# Antibody Fv variants against a Mesorhizobium protein-L-isoaspartate O-methyltransferase family protein

The target is a protein-L-isoaspartate O-methyltransferase family protein from Mesorhizobium, possibly a single domain of it.

Target sequence: HEAVLEIGTGLGYQTAILAELAGHVWSVEIIEEFASHAEALLQDLGLSNVSIRVGDGSRGWPEHAPFDKILVSVAAGRAPPALLEQLKPGGRLVLPVGPELGQLLTVIDKDSAGQLKTRKIIPVRFSRLETV

Starting Fv, numbered sequentially along each chain: VH: EVQLVESGGGLVQPGGSLRLSCAASGFTLSDYDIHWVRQAPGKGLEWVAYIRADVGGISYADSVKGRFTISADTSKNTAYLQMNSLRAEDTAVYYCARSISEDDLFHFFAYWGQGTLVTVSS VL: DIQMTQSPSSLSASVGDRVTITCRASQSIYPGLAWYQQKPGKAPKLLIYSASTLQSGVPSRFSGSRSGTDFTLTISSLQPEDFATYYCQQGLDYSFTFGQGTKVEIK

This is the structural model for those sequences.
């Protein structure tokens, strides 16, 4: 029943899993060929609760914001401001944060007053977020 | 009580080297983002470098890349800034600073040392 | 690099005055903005973080606000101990840029 934003659709594997767990998945992929592959996969699997956009994931998807959950599957260096703003009060954003060496998988919870609570979980190494 | 104490400043000729120390107490240094921030006489604040020792996160300002090296010795709870190929424009008070918390997303500098003066002059 | 343009560079004010200082970011950074106070010969002191959250021990006459990429520090009733230089700082990317500072002087 939740609205989930995914940044980094890739080939659609994680997107399909999210679609089984959420009300609707809004997914952004900068590489058009990957987005096309993911769309075909989701159609083949019969998953109709997914929307995929080719674009700059650091800008989120403001037309369908705010989101209950945001999952970022690429390294952004720092949390993009647009994603923080597009997160509902009570929502959760999960992303890798940090320089190329020293990325930490990070959970950011937005409380009812809009304040961010951050928890760094484990070291990770994700591919870099491409922006335009 | 959280404390940061800088040392190692002094007078050095252009092209010379200096190593600054930031001794931490009241917290485990490797659990936090530790920064060096400098201030030239009569001027504003300029960020220099950052280390997160537990995961090896390091970053430098463009003005010091290739000349300065930040490091930490966790057994001494101390961070270091090795400054090589010093220039007149590196003259400043150098502060060591710590973020608000272990998990500070934006690295706001809640704790500062007293600063140590580095003068680069012939 | 994210640039922080702070204004004014200096101002003169009297005890009791309402004082405002503005920082403009070259791109979206909210809530990655902090304000610092610095007195001569001393290290900076964090006043406000995350644009509007007051640091522990800071008097309530200090407040921070945001409109888009414009951030404002307000001192509602200036006190003698508030004559200092104030800096904003962005914490969004690994350049951690400061504004150039605003010196608040006694009139």
């Amino acid at each position: 029943h939740e609205a989930v934003l995914e940044i980094g659709t890739g080939l659609g594997y994680q997107t399909a899993i999210l679609a089984e767990l959420a009300g609707h998945v809004w997914s952004v992929e900068i590489i058009e060929e990957f987005a096309s592959h993911a769309e075909a996969l989701l159609q083949d699997l019969g998953l109709s609760n997914v929307s995929i956009r080719v674009g700059d994931g650091s800008r989120g998807w403001p037309e369908h914001a705010p989101f209950d959950k945001i999952l970022v599957s690429v390294a952004a260096g720092r949390a993009p401001p647009a994603l923080l703003e597009q997160l509902k009060p009570g929502g959760r954003l999960v992303l890798p944060v940090g320089p190329e060496l020293g990325q930490l998988l990070t959970v950011i919870d937005k409380d009812s007053a809009g304040q961010l609570k951050t928890r760094k979980i484990i070291p990770v190494r994700f591919s870099r977020l491409e922006t335009v | 009580e959280v404390q940061l104490v800088e040392s190692g400043g002094g007078l050095v000729q252009p092209g010379g080297s200096l190593r600054l120390s930031c001794a931490a107490s009241g917290f485990t240094l490797s659990d936090y983002d530790i920064h060096w921030v400098r201030q030239a006489p009569g001027k504003g604040l300029e960020w220099v470098a950052y280390i997160r020792a537990d995961v090896g996160g390091i970053s430098y300002a463009d003005s010091v890349k290739g000349r300065f090296t930040i490091s930490a010795d966790t057994s001494k709870n101390t961070a270091y800034l090795q400054m090589n190929s010093l220039r007149a424009e590196d003259t400043a008070v150098y502060y060591c600073a710590r973020s608000i918390s272990e998990d500070d997303l934006f690295h706001f500098f809640a704790y500062w040392g007293q600063g140590t003066l580095v003068t680069v002059s012939s | 690099d994210i640039q922080m343009t702070q204004s004014p560079s200096s101002l003169s004010a009297s005890v009791g005055d309402r004082v405002t200082i503005t920082c403009r970011a070259s791109q979206s950074i909210y809530p990655g903005l902090a304000w610092y106070q610095q007195k001569p010969g001393k290290a900076p002191k964090l006043l406000i973080y995350s644009a509007s959250t007051l640091q522990s021990g800071v008097p309530s006459r200090f407040s921070g606000s945001r409109s888009g990429t414009d951030f404002t520090l307000t001192i509602s009733s200036l006190q003698p101990e508030d004559f200092a230089t104030y800096y904003c700082q962005q914490g969004l990317d690994y350049s951690f840029t400061f504004g150039q500072g605003t010196k608040v002087e006694i009139k």

All structures and outcomes here were computed rather than measured, so every statement about binding is a prediction.

1. Heavy-chain G57R, in CDR-H2, came out far behind the starting design in the prediction. The glycine had only grazed target P99, L101 and G102, and with arginine no reliable pose emerged. A long, charged side chain may not have fitted against that nonpolar loop, or the CDR may have needed glycine's flexibility. The starting sequence remained the working design.

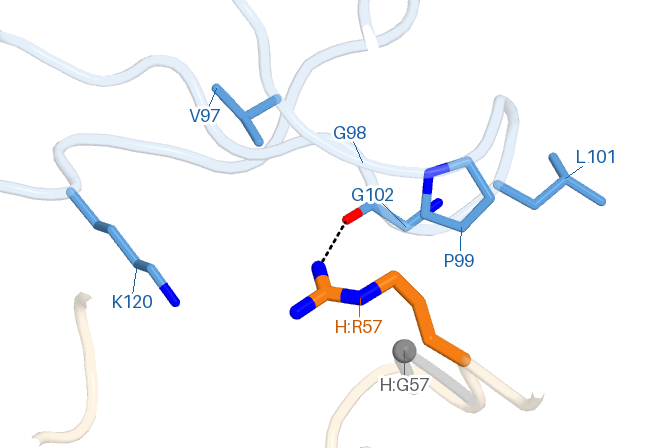
Heavy-chain G57R near target P99, L101 and G102, with the old side chain in gray, the new one in orange and target residues in blue. Here and below, any dashes link polar atoms that lie close in one sampled model; the text counts only contacts that most of the models share.

2. Heavy-chain R52L and I58F, made together in CDR-H2, also fell far behind. R52 had sat close to the like charge of target K120, and I58 had brushed target P99 and L101. Removing a repulsion might have been expected to help, but the variant could not be placed with confidence, and neither edit could be blamed alone. Both were dropped.

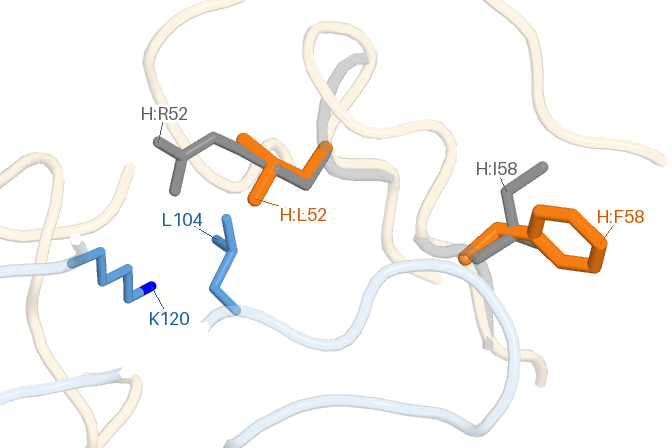
Heavy-chain R52L and I58F laid onto the earlier design's pose, with target L104 and K120.

3. Heavy-chain L105I in CDR-H3, with light-chain Y30F in CDR-L1, came out ahead in the prediction. The leucine had packed on target A79, V97 and I108 and made a backbone hydrogen bond to target R78. Isoleucine kept V97 and I108, lost the other contacts and reached target T118. Light-chain residue 30 only skimmed target P81, before and after. Elsewhere, heavy-chain D104 gained a backbone hydrogen bond to target K120 as heavy-chain D103 stopped packing on it, and light-chain Y94 gained hydrogen bonds to the backbone of target G77 and G98. The branched isoleucine may have reseated CDR-H3, though the pairing left the credit uncertain. Both edits entered the working design.

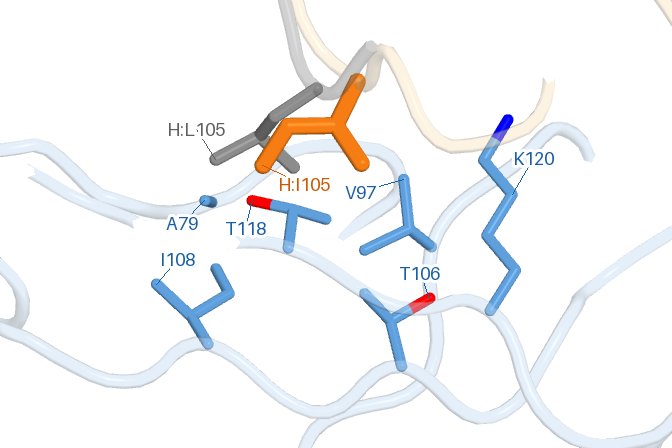
Heavy-chain L105I among target A79, V97, T106, I108, T118 and K120.

4. Light-chain P31I, in CDR-L1, moved the prediction ahead again. Proline had rested on target L116, whereas isoleucine lay against target Q115. Heavy-chain F106 picked up L116, heavy-chain I105 traded target V97 for L84, and heavy-chain D103 regained target K120, while light-chain Y94 lost its hold on target G77. Replacing the rigid proline plausibly let the loops settle around the target's two leucines. The edit was kept.

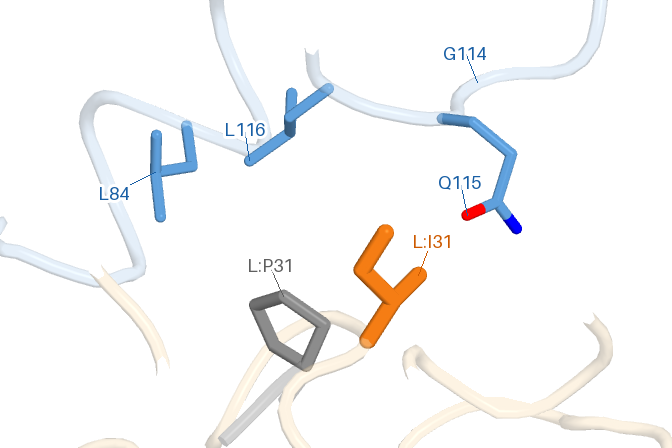
Light-chain P31I beside target L84, G114, Q115 and L116.

5. Light-chain D93E, in CDR-L3, came out level with the working design. Both acids formed a salt bridge with target R78, and the longer glutamate also packed against it. The flexible arginine apparently accepted either length, with no benefit from the extra contact. Aspartate was retained.

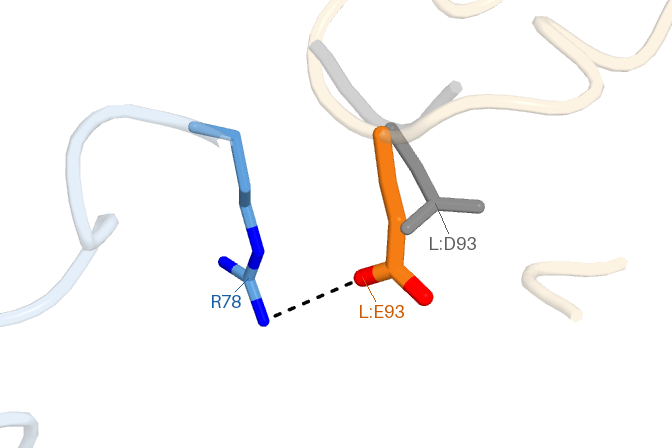
Light-chain D93E next to target R78.

6. With light-chain F30V, the prediction dropped far behind. In the working design, this CDR-L1 phenylalanine now lay against L84 and E85 of a target helix and K110 and L116 of the neighboring strands. The valine variant had no dependable pose. Valine is nonpolar too, but was probably too short to span the patch as the ring had. The working design was unchanged.

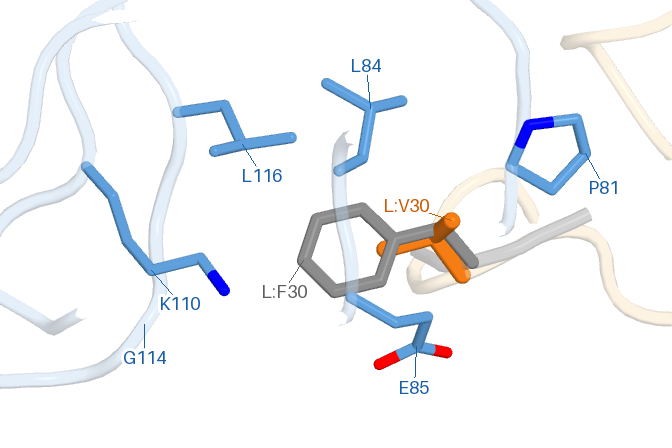
Light-chain F30V facing target L84, E85, K110 and L116.

7. Heavy-chain Y50M and I58L, both in CDR-H2, left the prediction about where it was. Y50 had no consistent target contact by this stage, and methionine only grazed target P99. Leucine at 58 brushed P99, as isoleucine had, and also target L101. Light-chain L92 and Y94 added packing on target A79 and G98, respectively. These marginal positions seemed to tolerate modest nonpolar replacements, and neither edit was adopted.

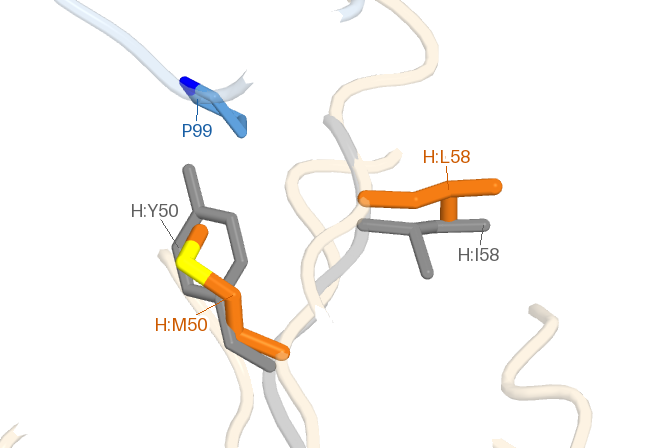
Heavy-chain I58L and Y50M near target P99.

8. Light-chain F30Y, which restored the starting residue, finished ahead of the working design. Tyrosine preserved the ring's packing on target L84, E85, K110 and L116 and added a hydrogen bond to the backbone of target G114. The hydroxyl was the only chemical difference, making that bond the likely source of the gain. This also suggested that the improvement in variant 3 had come from heavy-chain L105I, although the surroundings of light-chain residue 30 had since changed. Tyrosine was carried forward.

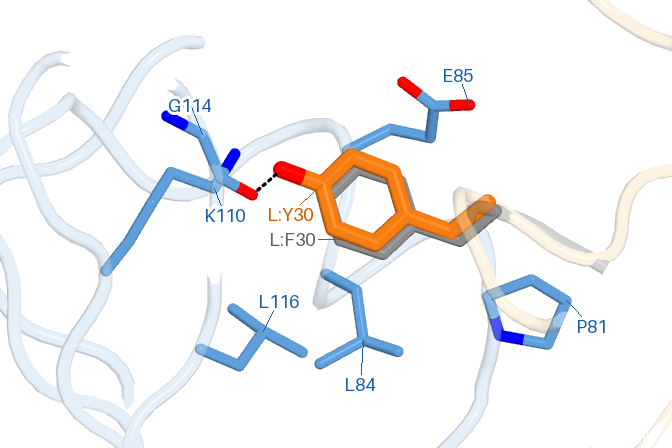
Light-chain F30Y with target L84, E85, K110, G114 and L116.

9. Light-chain S28N, in CDR-L1, came out neither ahead nor behind. Serine and asparagine each rested on target P81, and the amide found no new hydrogen bond. Either small polar residue appeared adequate here, so serine stayed.

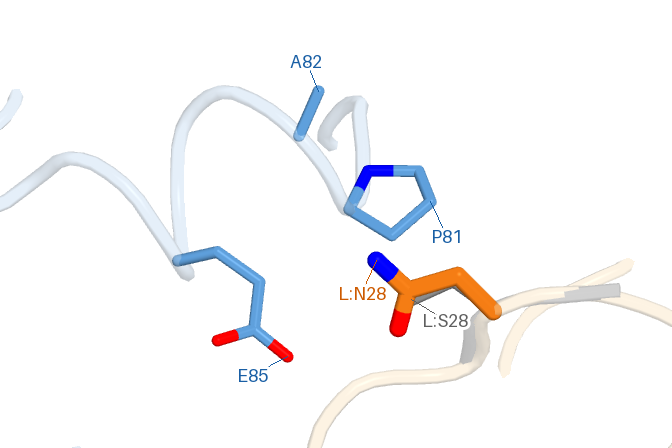
Light-chain S28N near target P81, A82 and E85.

10. Light-chain Y30K ended far behind in the prediction. It gave up the ring that covered target L84, E85, K110 and L116, along with the hydrogen bond to target G114, and no credible pose was found. Lysine might in principle have paired with E85, but it would also have brought positive charge toward K110 and the two leucines. As with valine, losing the broad aromatic surface was a likely cause. The edit was discarded.

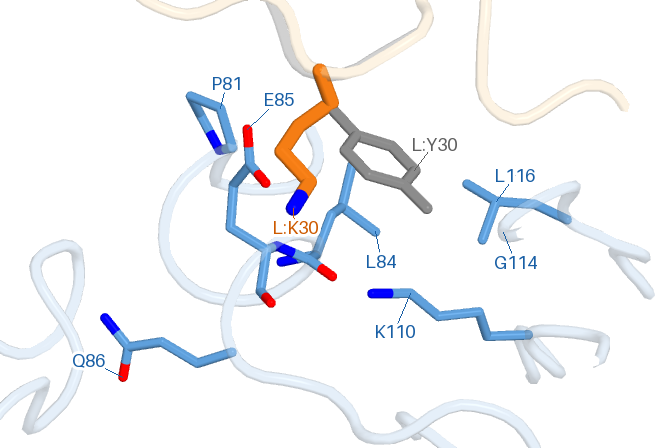
Light-chain Y30K laid onto the earlier design's pose, with target L84, E85, K110, G114 and L116.

11. For light-chain T53N, in CDR-L2, the prediction was essentially unchanged. Asparagine hydrogen-bonded to target Q115 just as threonine had, so one polar partner seemed to serve as well as the other. The working design kept threonine.

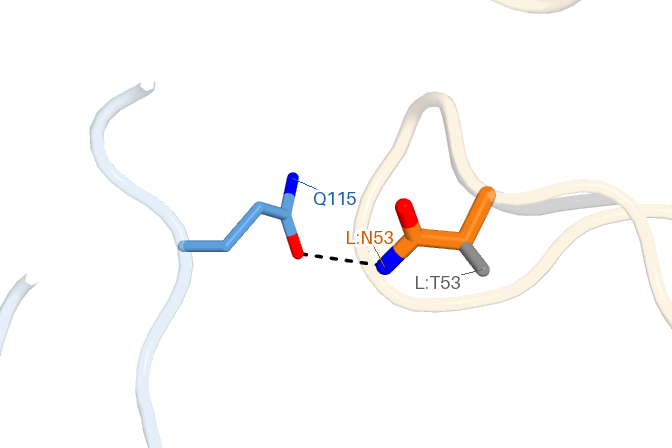
Light-chain T53N beside target Q115.

12. Light-chain Y30V, combined with light-chain S52G in CDR-L2, came out far behind. The tyrosine had packed on the patch around target L84 and L116 and bonded to target G114, while the serine had hydrogen-bonded to target Q115. Without them, the pose was unresolved. Valine alone had been very costly in variant 6 and could account for this result, leaving the effect of S52G unknown. Neither edit was kept.

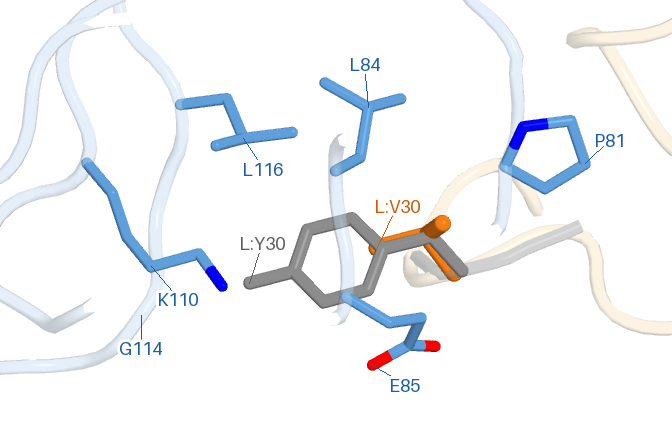
Light-chain Y30V against target L84, E85, K110, G114 and L116.

13. Light-chain S50Q, in CDR-L2, roughly tied with the working design. Glutamine retained the backbone hydrogen bond to target Q115 and added a bond to the backbone of target L116, but light-chain S52 lost its own bond to Q115. Heavy-chain I105 also shifted from target L84 toward A79 and V97. The gains and losses may have canceled, and serine was left in place.

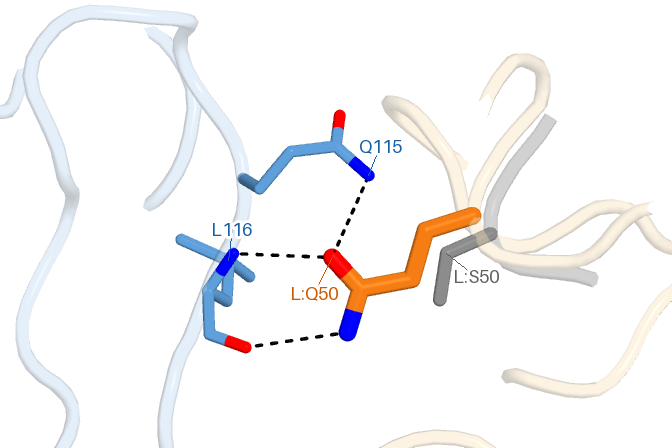
Light-chain S50Q alongside target Q115 and L116.

14. Heavy-chain F106K, in CDR-H3, put the variant far behind in the prediction. Phenylalanine had packed on target L84 and L116, whereas lysine scarcely reached L116. Heavy-chain I105 also lost L84, and heavy-chain D103 lost its packing on target R119 and K120. A new hydrogen bond from light-chain S28 to target E85 did not compensate. A charged side chain on this hydrophobic patch probably loosened the rest of the loop, and the edit was rejected.

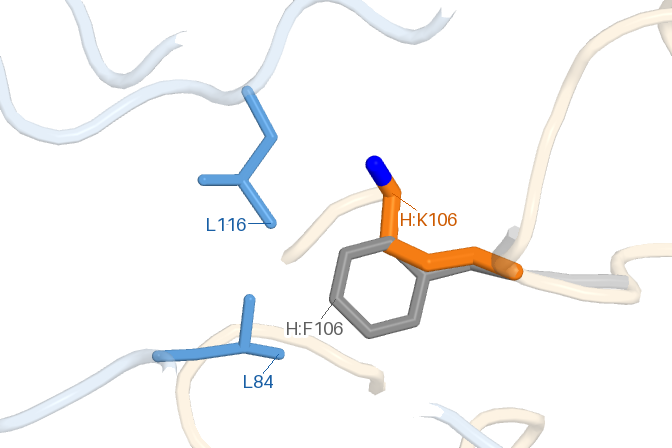
Heavy-chain F106K facing target L84 and L116.

The best design was the one reached in variant 8, differing from the start only by heavy-chain L105I and light-chain P31I. It came out far ahead of the start in the prediction, with a confidently modelled interface.

Final Fv: VH: EVQLVESGGGLVQPGGSLRLSCAASGFTLSDYDIHWVRQAPGKGLEWVAYIRADVGGISYADSVKGRFTISADTSKNTAYLQMNSLRAEDTAVYYCARSISEDDIFHFFAYWGQGTLVTVSS VL: DIQMTQSPSSLSASVGDRVTITCRASQSIYIGLAWYQQKPGKAPKLLIYSASTLQSGVPSRFSGSRSGTDFTLTISSLQPEDFATYYCQQGLDYSFTFGQGTKVEIK

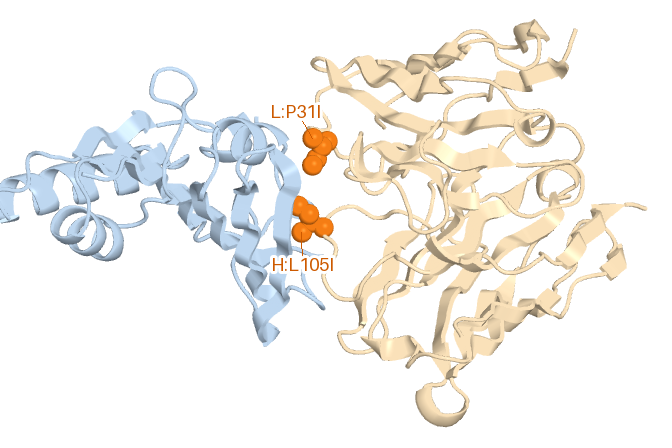
The whole final complex, with the target in pale blue, the binder in pale orange and the side chains that differ from the start as orange spheres.

Overall, the predictions favored aromatic cover of target L84 and L116 from both chains: phenylalanine at heavy-chain 106 and a ring at light-chain 30, preferably tyrosine for its bond to target G114. They also favored isoleucine at light-chain 31, against target Q115, and probably at heavy-chain 105, against target L84, I108 and T118. Around this core, the model placed polar CDR-L2 residues on target Q115, heavy-chain D103 and D104 against target K120, an acid of either length at light-chain 93 on target R78, and light-chain framework R66 in a salt bridge with target E85. Conservative swaps at this rim brought no gain. The predictions argued against valine or lysine at light-chain 30, lysine at heavy-chain 106, arginine at heavy-chain 57, and heavy-chain R52L combined with I58F.